Student: The target is protein TonB from Mucilaginibacter, possibly just one domain of it: MMSEPIKNINLKFNCPVDWNSMEALADGRYCSHCHKKVYDLTNSKQDEFLKLLAENSNNICGRFRQEQMASKHPVLPGWKKWLSAAMVLIGINVFNNKAFAQGSPVKITHQNTKAKEPEIVVGGVGPASPMPEFPGGDAAFAAFLTKNIHYTKNMKNGRVIISFTVSAKGVLTDFKIERGVSPINDNAAINALKLSPKWTPGKLNGKPVDVKYMIPVNFQK

The starting design is a 90-residue minibinder: STPIERLIAEFVRQDPRLKQLAPLPTPEDVDAAERDPEARRNFLEDVRVALRFAKENGFFEQAARMLQALARLMNARLARGVLRVIEESR

The predicted pose of the binder on its target:
Amino acid sequence: MMSEPIKNINLKFNCPVDWNSMEALADGRYCSHCHKKVYDLTNSKQDEFLKLLAENSNNICGRFRQEQMASKHPVLPGWKKWLSAAMVLIGINVFNNKAFAQGSPVKITHQNTKAKEPEIVVGGVGPASPMPEFPGGDAAFAAFLTKNIHYTKNMKNGRVIISFTVSAKGVLTDFKIERGVSPINDNAAINALKLSPKWTPGKLNGKPVDVKYMIPVNFQK
Amino acid sequence: STPIERLIAEFVRQDPRLKQLAPLPTPEDVDAAERDPEARRNFLEDVRVALRFAKENGFFEQAARMLQALARLMNARLARGVLRVIEESR
């Protein structure tokens, strides 16, 4: 699909530090308050954003335009909508919108005066919610591993720690031995994971995302 | 459920990223590490691997906070080891 703009962002928190006061980096700025790099995503596309999220465990701080944020329009009760239609449509909504002086060109279209220049927000995005899930849950995953990891005479006792990515499509990729026991043990664990059915992927802002996982595989006689 | 299991579940409820470190320490892992020097060494290396993974993936402080809380449920020797690994991994 063609790349689309970033939209419908829900920040976990807003950063109180002014962007211009942060120390400049080659690809963003460093927030000394949050001790994190802040990426400038005001002009980035959705696919670039998702890649950046995947590289950072779906947990980044970013600089965004207000238009990229999820809408926060309250829903008025039915009779209050009628009131708004009759009088307040001219440009006043004391609950959610800026009031307009409607004897003048200040109008309903002035609802978001902050849009003269794109208003900027800085804050944290992530983590994924929900996280990825093996079909049938954690107990089924444990049973799957037990069934597909075959202990042989040439293996050593020990714990292999493996990381991998559960892709946005639910496929396991990018296997890495974080702590091995032996090549035979390590390969047996990886080969078992390659037999995995698709997982339910993790989501962020309602969209599937890649999520990294780390598991131990115990080899004991 | 044990106090270790309840504490981990509470941290995971607050920050689901901690589920990326699966499985988290079990009561049996802690018990073995409290009693056996080799099991303790292996446990501390697993903690180090987990913290490196958390750091590389942007949730080090959350993982460290959980491990600090877990250390309060450990004997003094193991707790000191865990706290040392946390500081070394920063």

How does it sit on the target?

Tutor: The structures and binding outcomes here are all computed rather than measured. The binder lays its second and fourth helices against a face made largely of strands. From helix 2, Gln20 reaches the target's Met131 and Tyr213. From helix 4, Asp46 forms salt bridges with the target's Arg159 and Arg179, Val49 rests on the target's Ile161, and Phe53 lies against its strand around Tyr213.

Student: One variant changes glycine 58 to serine and glutamine 68 to arginine. The loop backbone at Gly58 hydrogen-bonds to the target's Asn59, while Gln68 in helix 5 has no lasting contact. What would you expect this to do to binding?

Tutor: Probably strengthen it, the prediction says, so this variant becomes the parent, the design that further mutations build on. Ser58 keeps the hydrogen bond and also packs against Asn59, while Arg68 stays off the target. The added packing might help, but the variant cannot separate the two mutations.

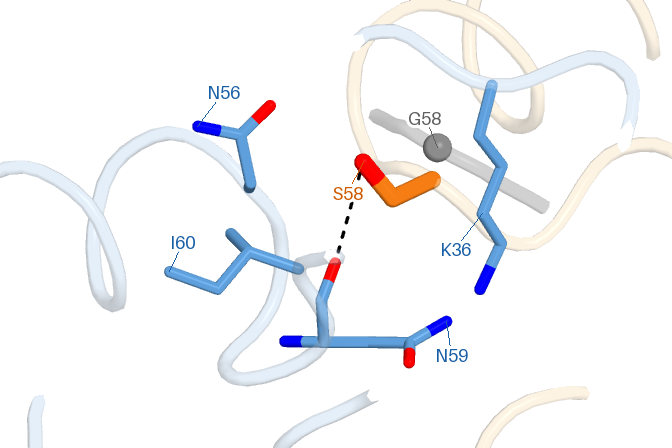
Glycine 58 to serine near the target's Asn56 and Asn59, with the old side chain gray, the new one orange and target residues blue. Only one of the repeated predictions is pictured each time, with dashes for its possible hydrogen bonds; the discussion ignores those that don't recur across predictions.

Student: Glu56, in helix 4, has no steady contact with the target. Does binding survive glutamate 56 to arginine intact?

Tutor: No, it is predicted to weaken greatly, and no reliable pose emerges. The charge reversal may be responsible, but there are no contacts to show how.

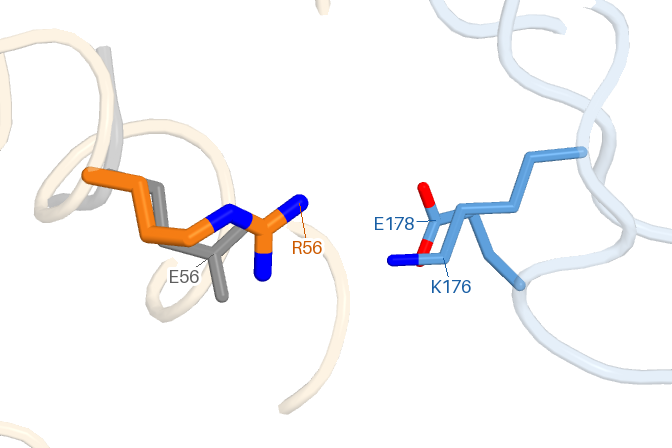
Glutamate 56 to arginine, laid onto the parent's pose, with the target's Lys176 and Glu178.

Student: Lys19 in helix 2 forms a salt bridge with the target's Asp138. Does lysine 19 to arginine enhance affinity over the parent?

Tutor: No, predicted affinity is comparable, and the parent stays. Arginine makes the same bridge, though the binder's Gln20 slips off the target's Val211. Either positive side chain seems to serve.

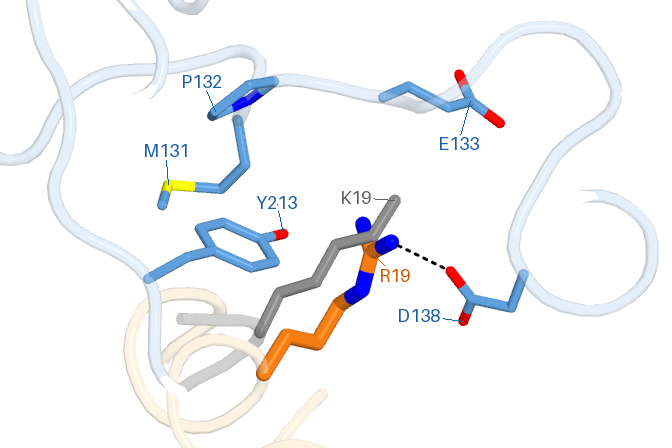
Lysine 19 to arginine, with target residues including Glu133 and Asp138.

Student: Phe53 packs against the target's Ser163, Lys212, Tyr213 and Met214. With phenylalanine 53 to tyrosine, is binding tighter or looser?

Tutor: Far looser in the prediction, with no trustworthy pose. Tyrosine adds only a hydroxyl, so the site may lack room for it, or a partner to replace the water it must shed.

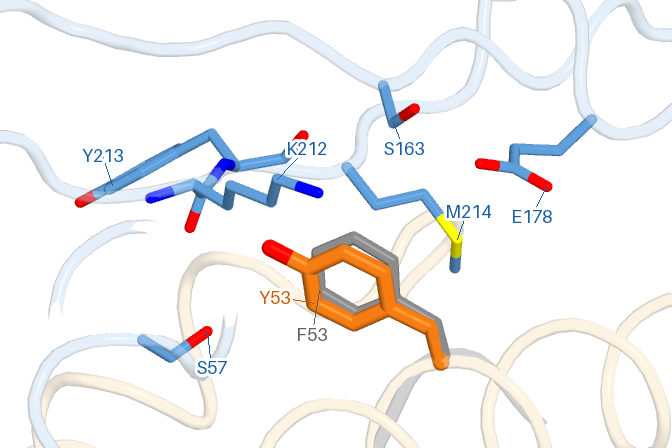
Phenylalanine 53 to tyrosine, laid onto the parent's pose, with target residues including Ser163, Tyr213 and Met214.

Student: Take glutamine 20 to methionine with aspartate 29 to tryptophan. Gln20 touches the target's Met131, Val211 and Tyr213 and shares a backbone hydrogen bond with Met214. Asp29, in helix 3, forms a salt bridge with the target's Arg159. Does the pair favour or disfavour binding?

Tutor: It favours predicted binding, and both mutations enter the parent. Met20 packs on the target's Met131, Tyr213 and Met214, and Trp29 on its Gly158, Arg159, Asn218 and Gln220. The pose shifts, bringing the binder's Leu24 onto the target's Arg159 and Pro216, while some contacts from binder Pro16, Arg17 and Asn42 go. Burying more nonpolar surface plausibly outweighs the lost polar bonds, though neither mutation can take the credit alone.

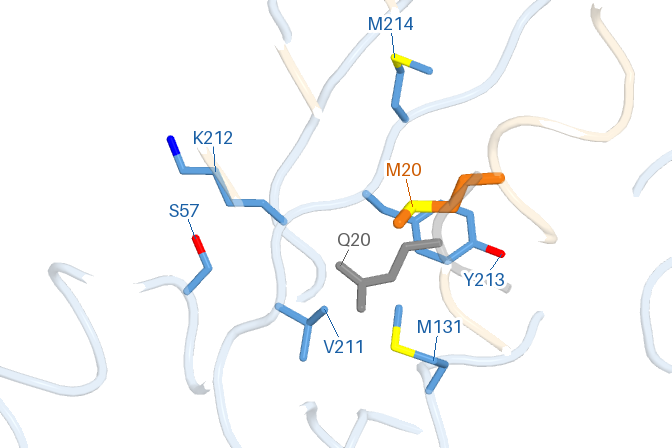
Glutamine 20 to methionine, with target residues including Met131, Tyr213 and Met214.

Student: That loop residue, Leu24, packs on the target's Arg159 and Pro216, and its backbone hydrogen-bonds to Arg159. What should leucine 24 to glutamine do?

Tutor: Probably nothing: computed binding is about the same, and leucine stays. Gln24 only grazes the target's Arg159, Ile161 and Met214. The pose shifts and the binder's Asn42 regains a backbone hydrogen bond to the target's Arg179, which may compensate.

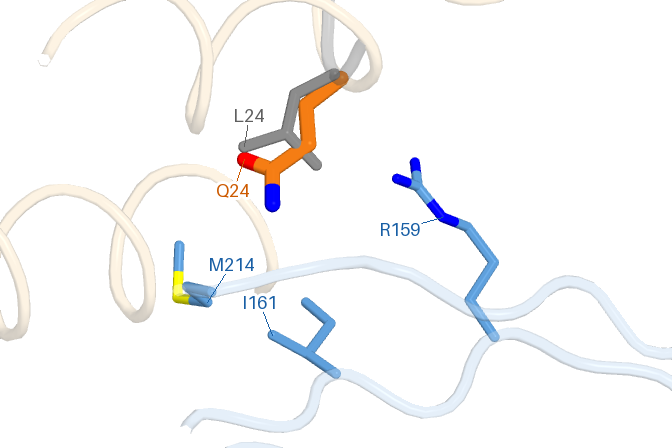
Leucine 24 to glutamine, with the parent laid onto the new pose beside the target's Arg159, Ile161 and Met214.

Student: Asn75 is in a loop with no lasting target contact. Does binding survive asparagine 75 to proline?

Tutor: Yes, and it is predicted to improve, so Pro75 joins the parent. The contacts do not explain this: proline makes none, and a salt bridge from the binder's Arg52 to the target's Glu178 disappears. Proline might stiffen the loop, but that is conjecture.

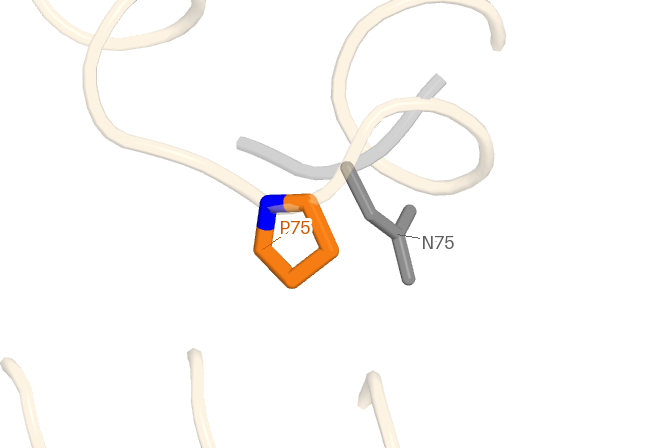
Asparagine 75 to proline, with no target residue close enough to draw.

Student: Now tryptophan 29 to aspartate with glutamate 56 to arginine. Trp29 covers the target's Gly158, Arg159 and Asn218, and Glu56 brushes the target's Ser57. Is affinity enhanced?

Tutor: No, predicted affinity is diminished. Asp29 restores its bridge to Arg159 in place of the ring's packing. Arg56 pairs with the target's Glu178 but sits near its positive Lys176. Lost packing, repulsion or both could be the cause.

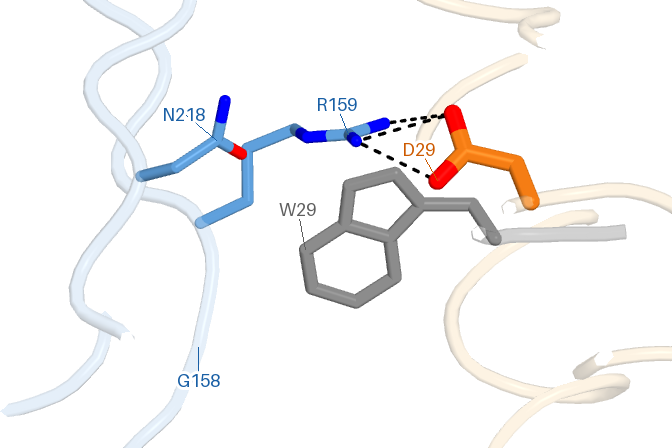
Tryptophan 29 to aspartate, with the target's Gly158, Arg159 and Asn218.

Student: Suppose tryptophan 29 to aspartate comes with phenylalanine 53 to valine, replacing both the ring on the target's Arg159 and the ring on its Tyr213 and Met214. Tighter or looser?

Tutor: Much looser, as modelled, with no dependable pose. Valine is probably too short to fill the space phenylalanine occupies, though the change at 29 may contribute.

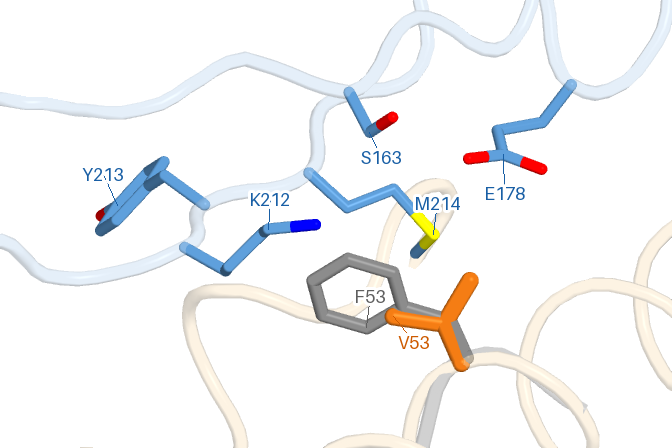
Phenylalanine 53 to valine, laid onto the parent's pose, with target residues including Ser163, Tyr213 and Met214.

Student: Arg17 in helix 2 rests on the target's Pro127 and Met131, and Phe43 in helix 4 just reaches its Arg159. Does arginine 17 to glycine with phenylalanine 43 to leucine favour binding?

Tutor: It disfavours binding in the prediction. Gly17 hardly meets its former partners, and Leu43 has no steady contact. The pose shifts, and the binder's Met20 leaves the target's Tyr213 and Met214. Glycine may loosen helix 2, or leucine may alter the binder's own packing.

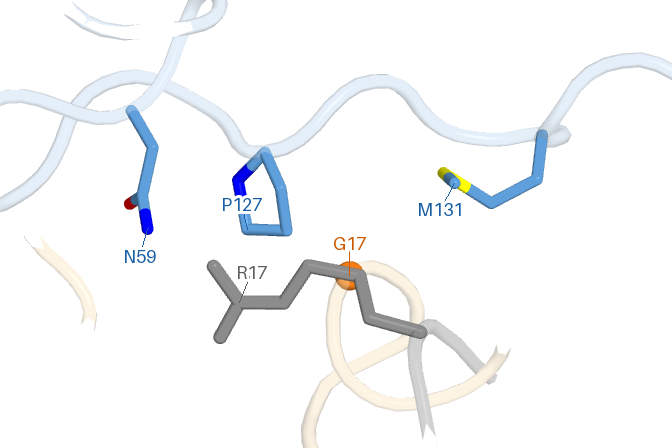
Arginine 17 to glycine, with the target's Asn59, Pro127 and Met131.

Student: Asn42 in helix 4 hydrogen-bonds to the target's Arg179. What would you expect from asparagine 42 to proline?

Tutor: Much weaker predicted binding. Pro42 scarcely reaches Arg179, the pose shifts, and the binder's Pro23 and Leu24 lose their backbone hydrogen bonds to the target's Arg159. Proline lacks the side-chain amide and probably also distorts the helix.

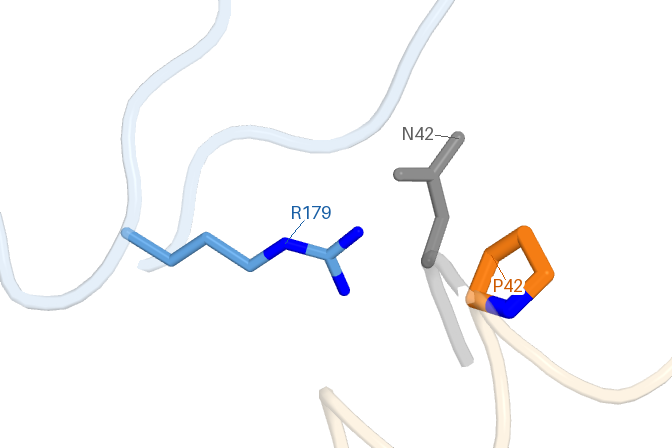
Asparagine 42 to proline, with the target's Arg179.

Student: Consider tryptophan 29 to phenylalanine with aspartate 46 to methionine. Trp29 lies on the target's Gly158, Arg159 and Asn218, while Asp46 bridges its Arg159 and Arg179 and touches Ile161. Does binding survive?

Tutor: No, it is expected to weaken sharply, and no credible pose remains. Methionine cannot balance the arginines' charge, which seems the likelier cause, but the smaller ring at 29 is not ruled out.

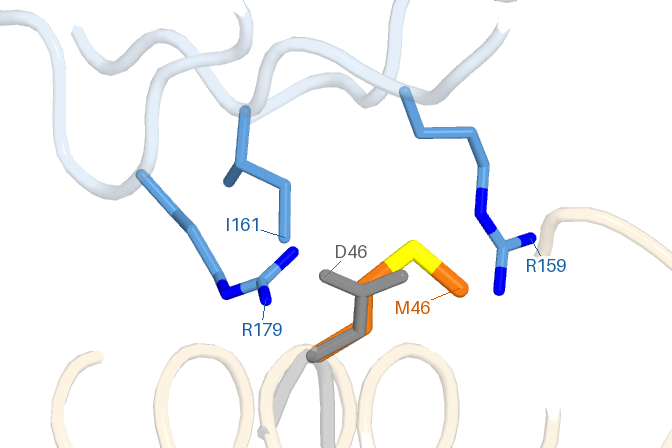
Aspartate 46 to methionine, laid onto the parent's pose, with the target's Arg159, Ile161 and Arg179.

Student: In the present parent, where Glu56 brushes the target's Ser57, does glutamate 56 to arginine alone enhance affinity?

Tutor: No, computed affinity falls. Arg56 again bridges to the target's Glu178 beside its Lys176. The pose shifts, and the binder's Lys19 loses its packing on the target's Asp138. Repulsion from Lys176 may outweigh the bridge. This mutation suffices for a loss, so its earlier pairing with Asp29 says little about position 29.

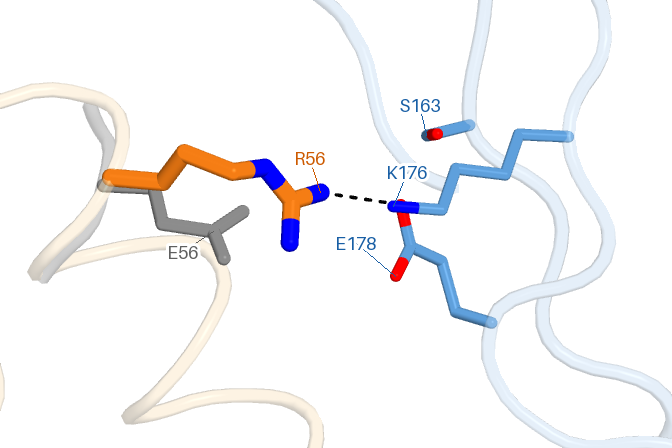
Glutamate 56 to arginine, with the target's Ser163, Lys176 and Glu178.

Student: Pro23, in a loop, packs on the target's Pro216 and hydrogen-bonds through its backbone to Arg159. Asp46 pairs with the target's Arg159 and Arg179. Does proline 23 to valine with aspartate 46 to alanine bind more tightly or more loosely?

Tutor: Far more loosely, by prediction, and the pose becomes uncertain. Alanine cannot form the salt bridges, and valine may relax the loop. Either could be responsible, although both variants lacking Asp46 fare very poorly.

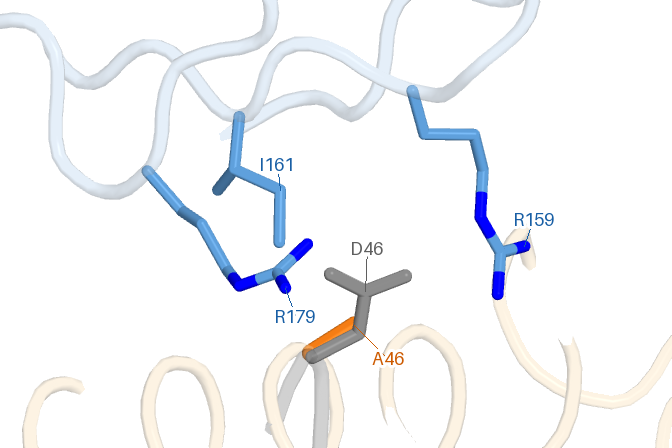
Aspartate 46 to alanine, laid onto the parent's pose, with the target's Arg159, Ile161 and Arg179.

Student: Val30 in helix 3 has no steady target contact. Does valine 30 to isoleucine favour or disfavour binding?

Tutor: Neither, as computed, and valine stays. Ile30 also remains off the target, presumably why the extra carbon matters little.

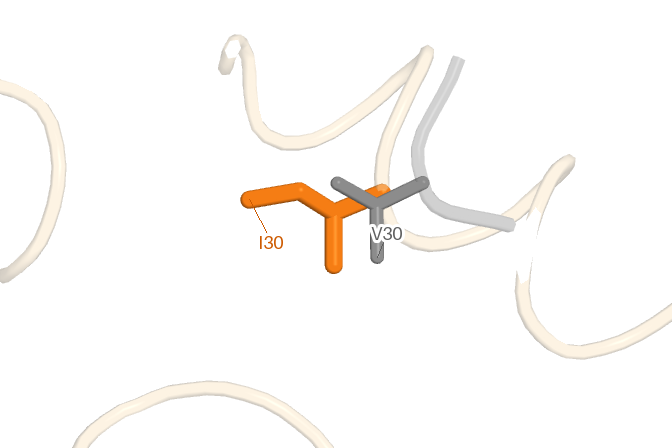
Valine 30 to isoleucine, with no target residue close enough to draw.

Student: Ser58 now only skims the target's Asn56, Ser57 and Asn59. What should serine 58 to glycine do?

Tutor: Probably nothing: predicted binding is similar, and the parent keeps serine. Gly58 makes a backbone hydrogen bond to the target's Ser57. The serine side chain appears dispensable in this pose, whatever it contributed earlier.

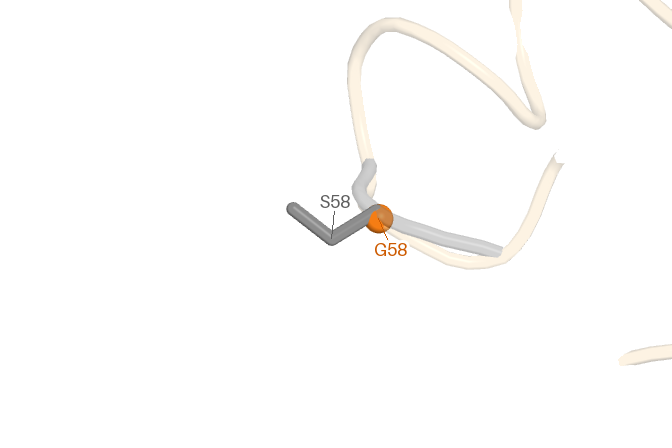
Serine 58 to glycine, with the parent laid onto the new pose and no target residue close enough to draw.

Student: In helix 4, Glu56 lightly touches the target's Ser57, and Asn57 its Ser57 and Lys212. Does binding survive glutamate 56 to isoleucine with asparagine 57 to alanine?

Tutor: No, predicted binding drops steeply, with no reliable pose. Such faint contacts do not explain it. Every variant replacing Glu56 loses ground, so its negative charge may matter, but Ala57 could share the blame.

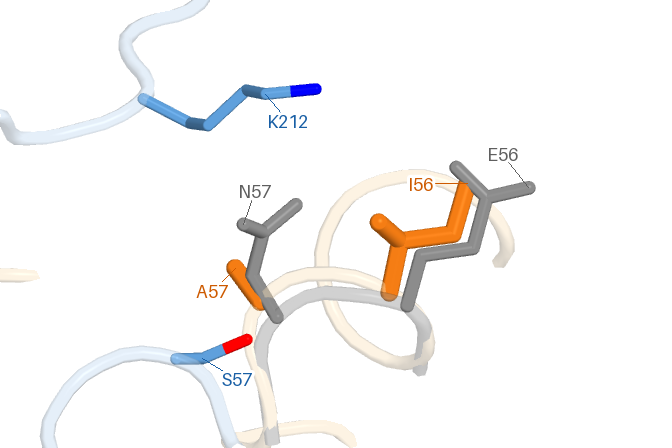
Glutamate 56 to isoleucine and asparagine 57 to alanine, laid onto the parent's pose, with the target's Ser57 and Lys212.

Student: Which design is best overall?

Tutor: The parent carrying Met20, Trp29, Ser58, Arg68 and Pro75. It is predicted to bind far better than the start, with a confidently modelled interface: STPIERLIAEFVRQDPRLKMLAPLPTPEWVDAAERDPEARRNFLEDVRVALRFAKENSFFEQAARMLRALARLMPARLARGVLRVIEESR

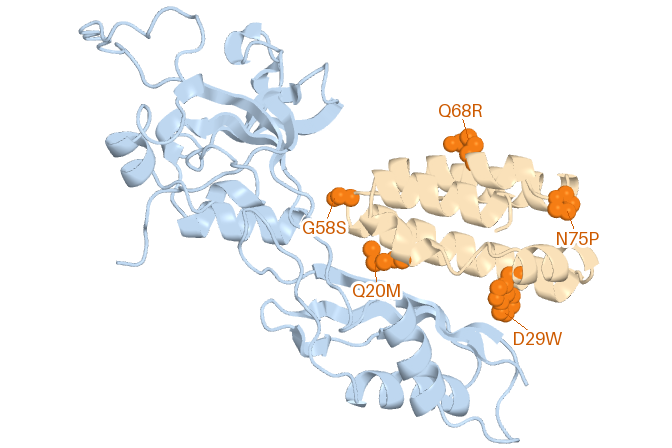
The whole final complex, with the target pale blue, the binder pale orange and side chains that differ from the start as orange spheres.

Student: What does this target want from a binder?

Tutor: The predictions favour polar partners for its arginines, flanked by nonpolar packing. The binder's Asp46 pairs with the target's Arg159 and Arg179, though it is only ever mutated in combination. Asn42 hydrogen-bonds to Arg179, and the backbone at 23 and 24 to Arg159. For packing, they favour Phe53 against the target's Tyr213 and Met214, and Met20 and Trp29 taken together. Position 19 accepts lysine or arginine opposite the target's Asp138, and Pro75 helps for unclear reasons. Positions 24, 30 and 58 tolerate the substitutions tried.

They argue against tyrosine at 53, proline at 42 and arginine at 56. Less certainly, because the evidence comes from paired mutations, they argue against shrinking Phe53, removing the charge at 46 or 56, and putting glycine at 17.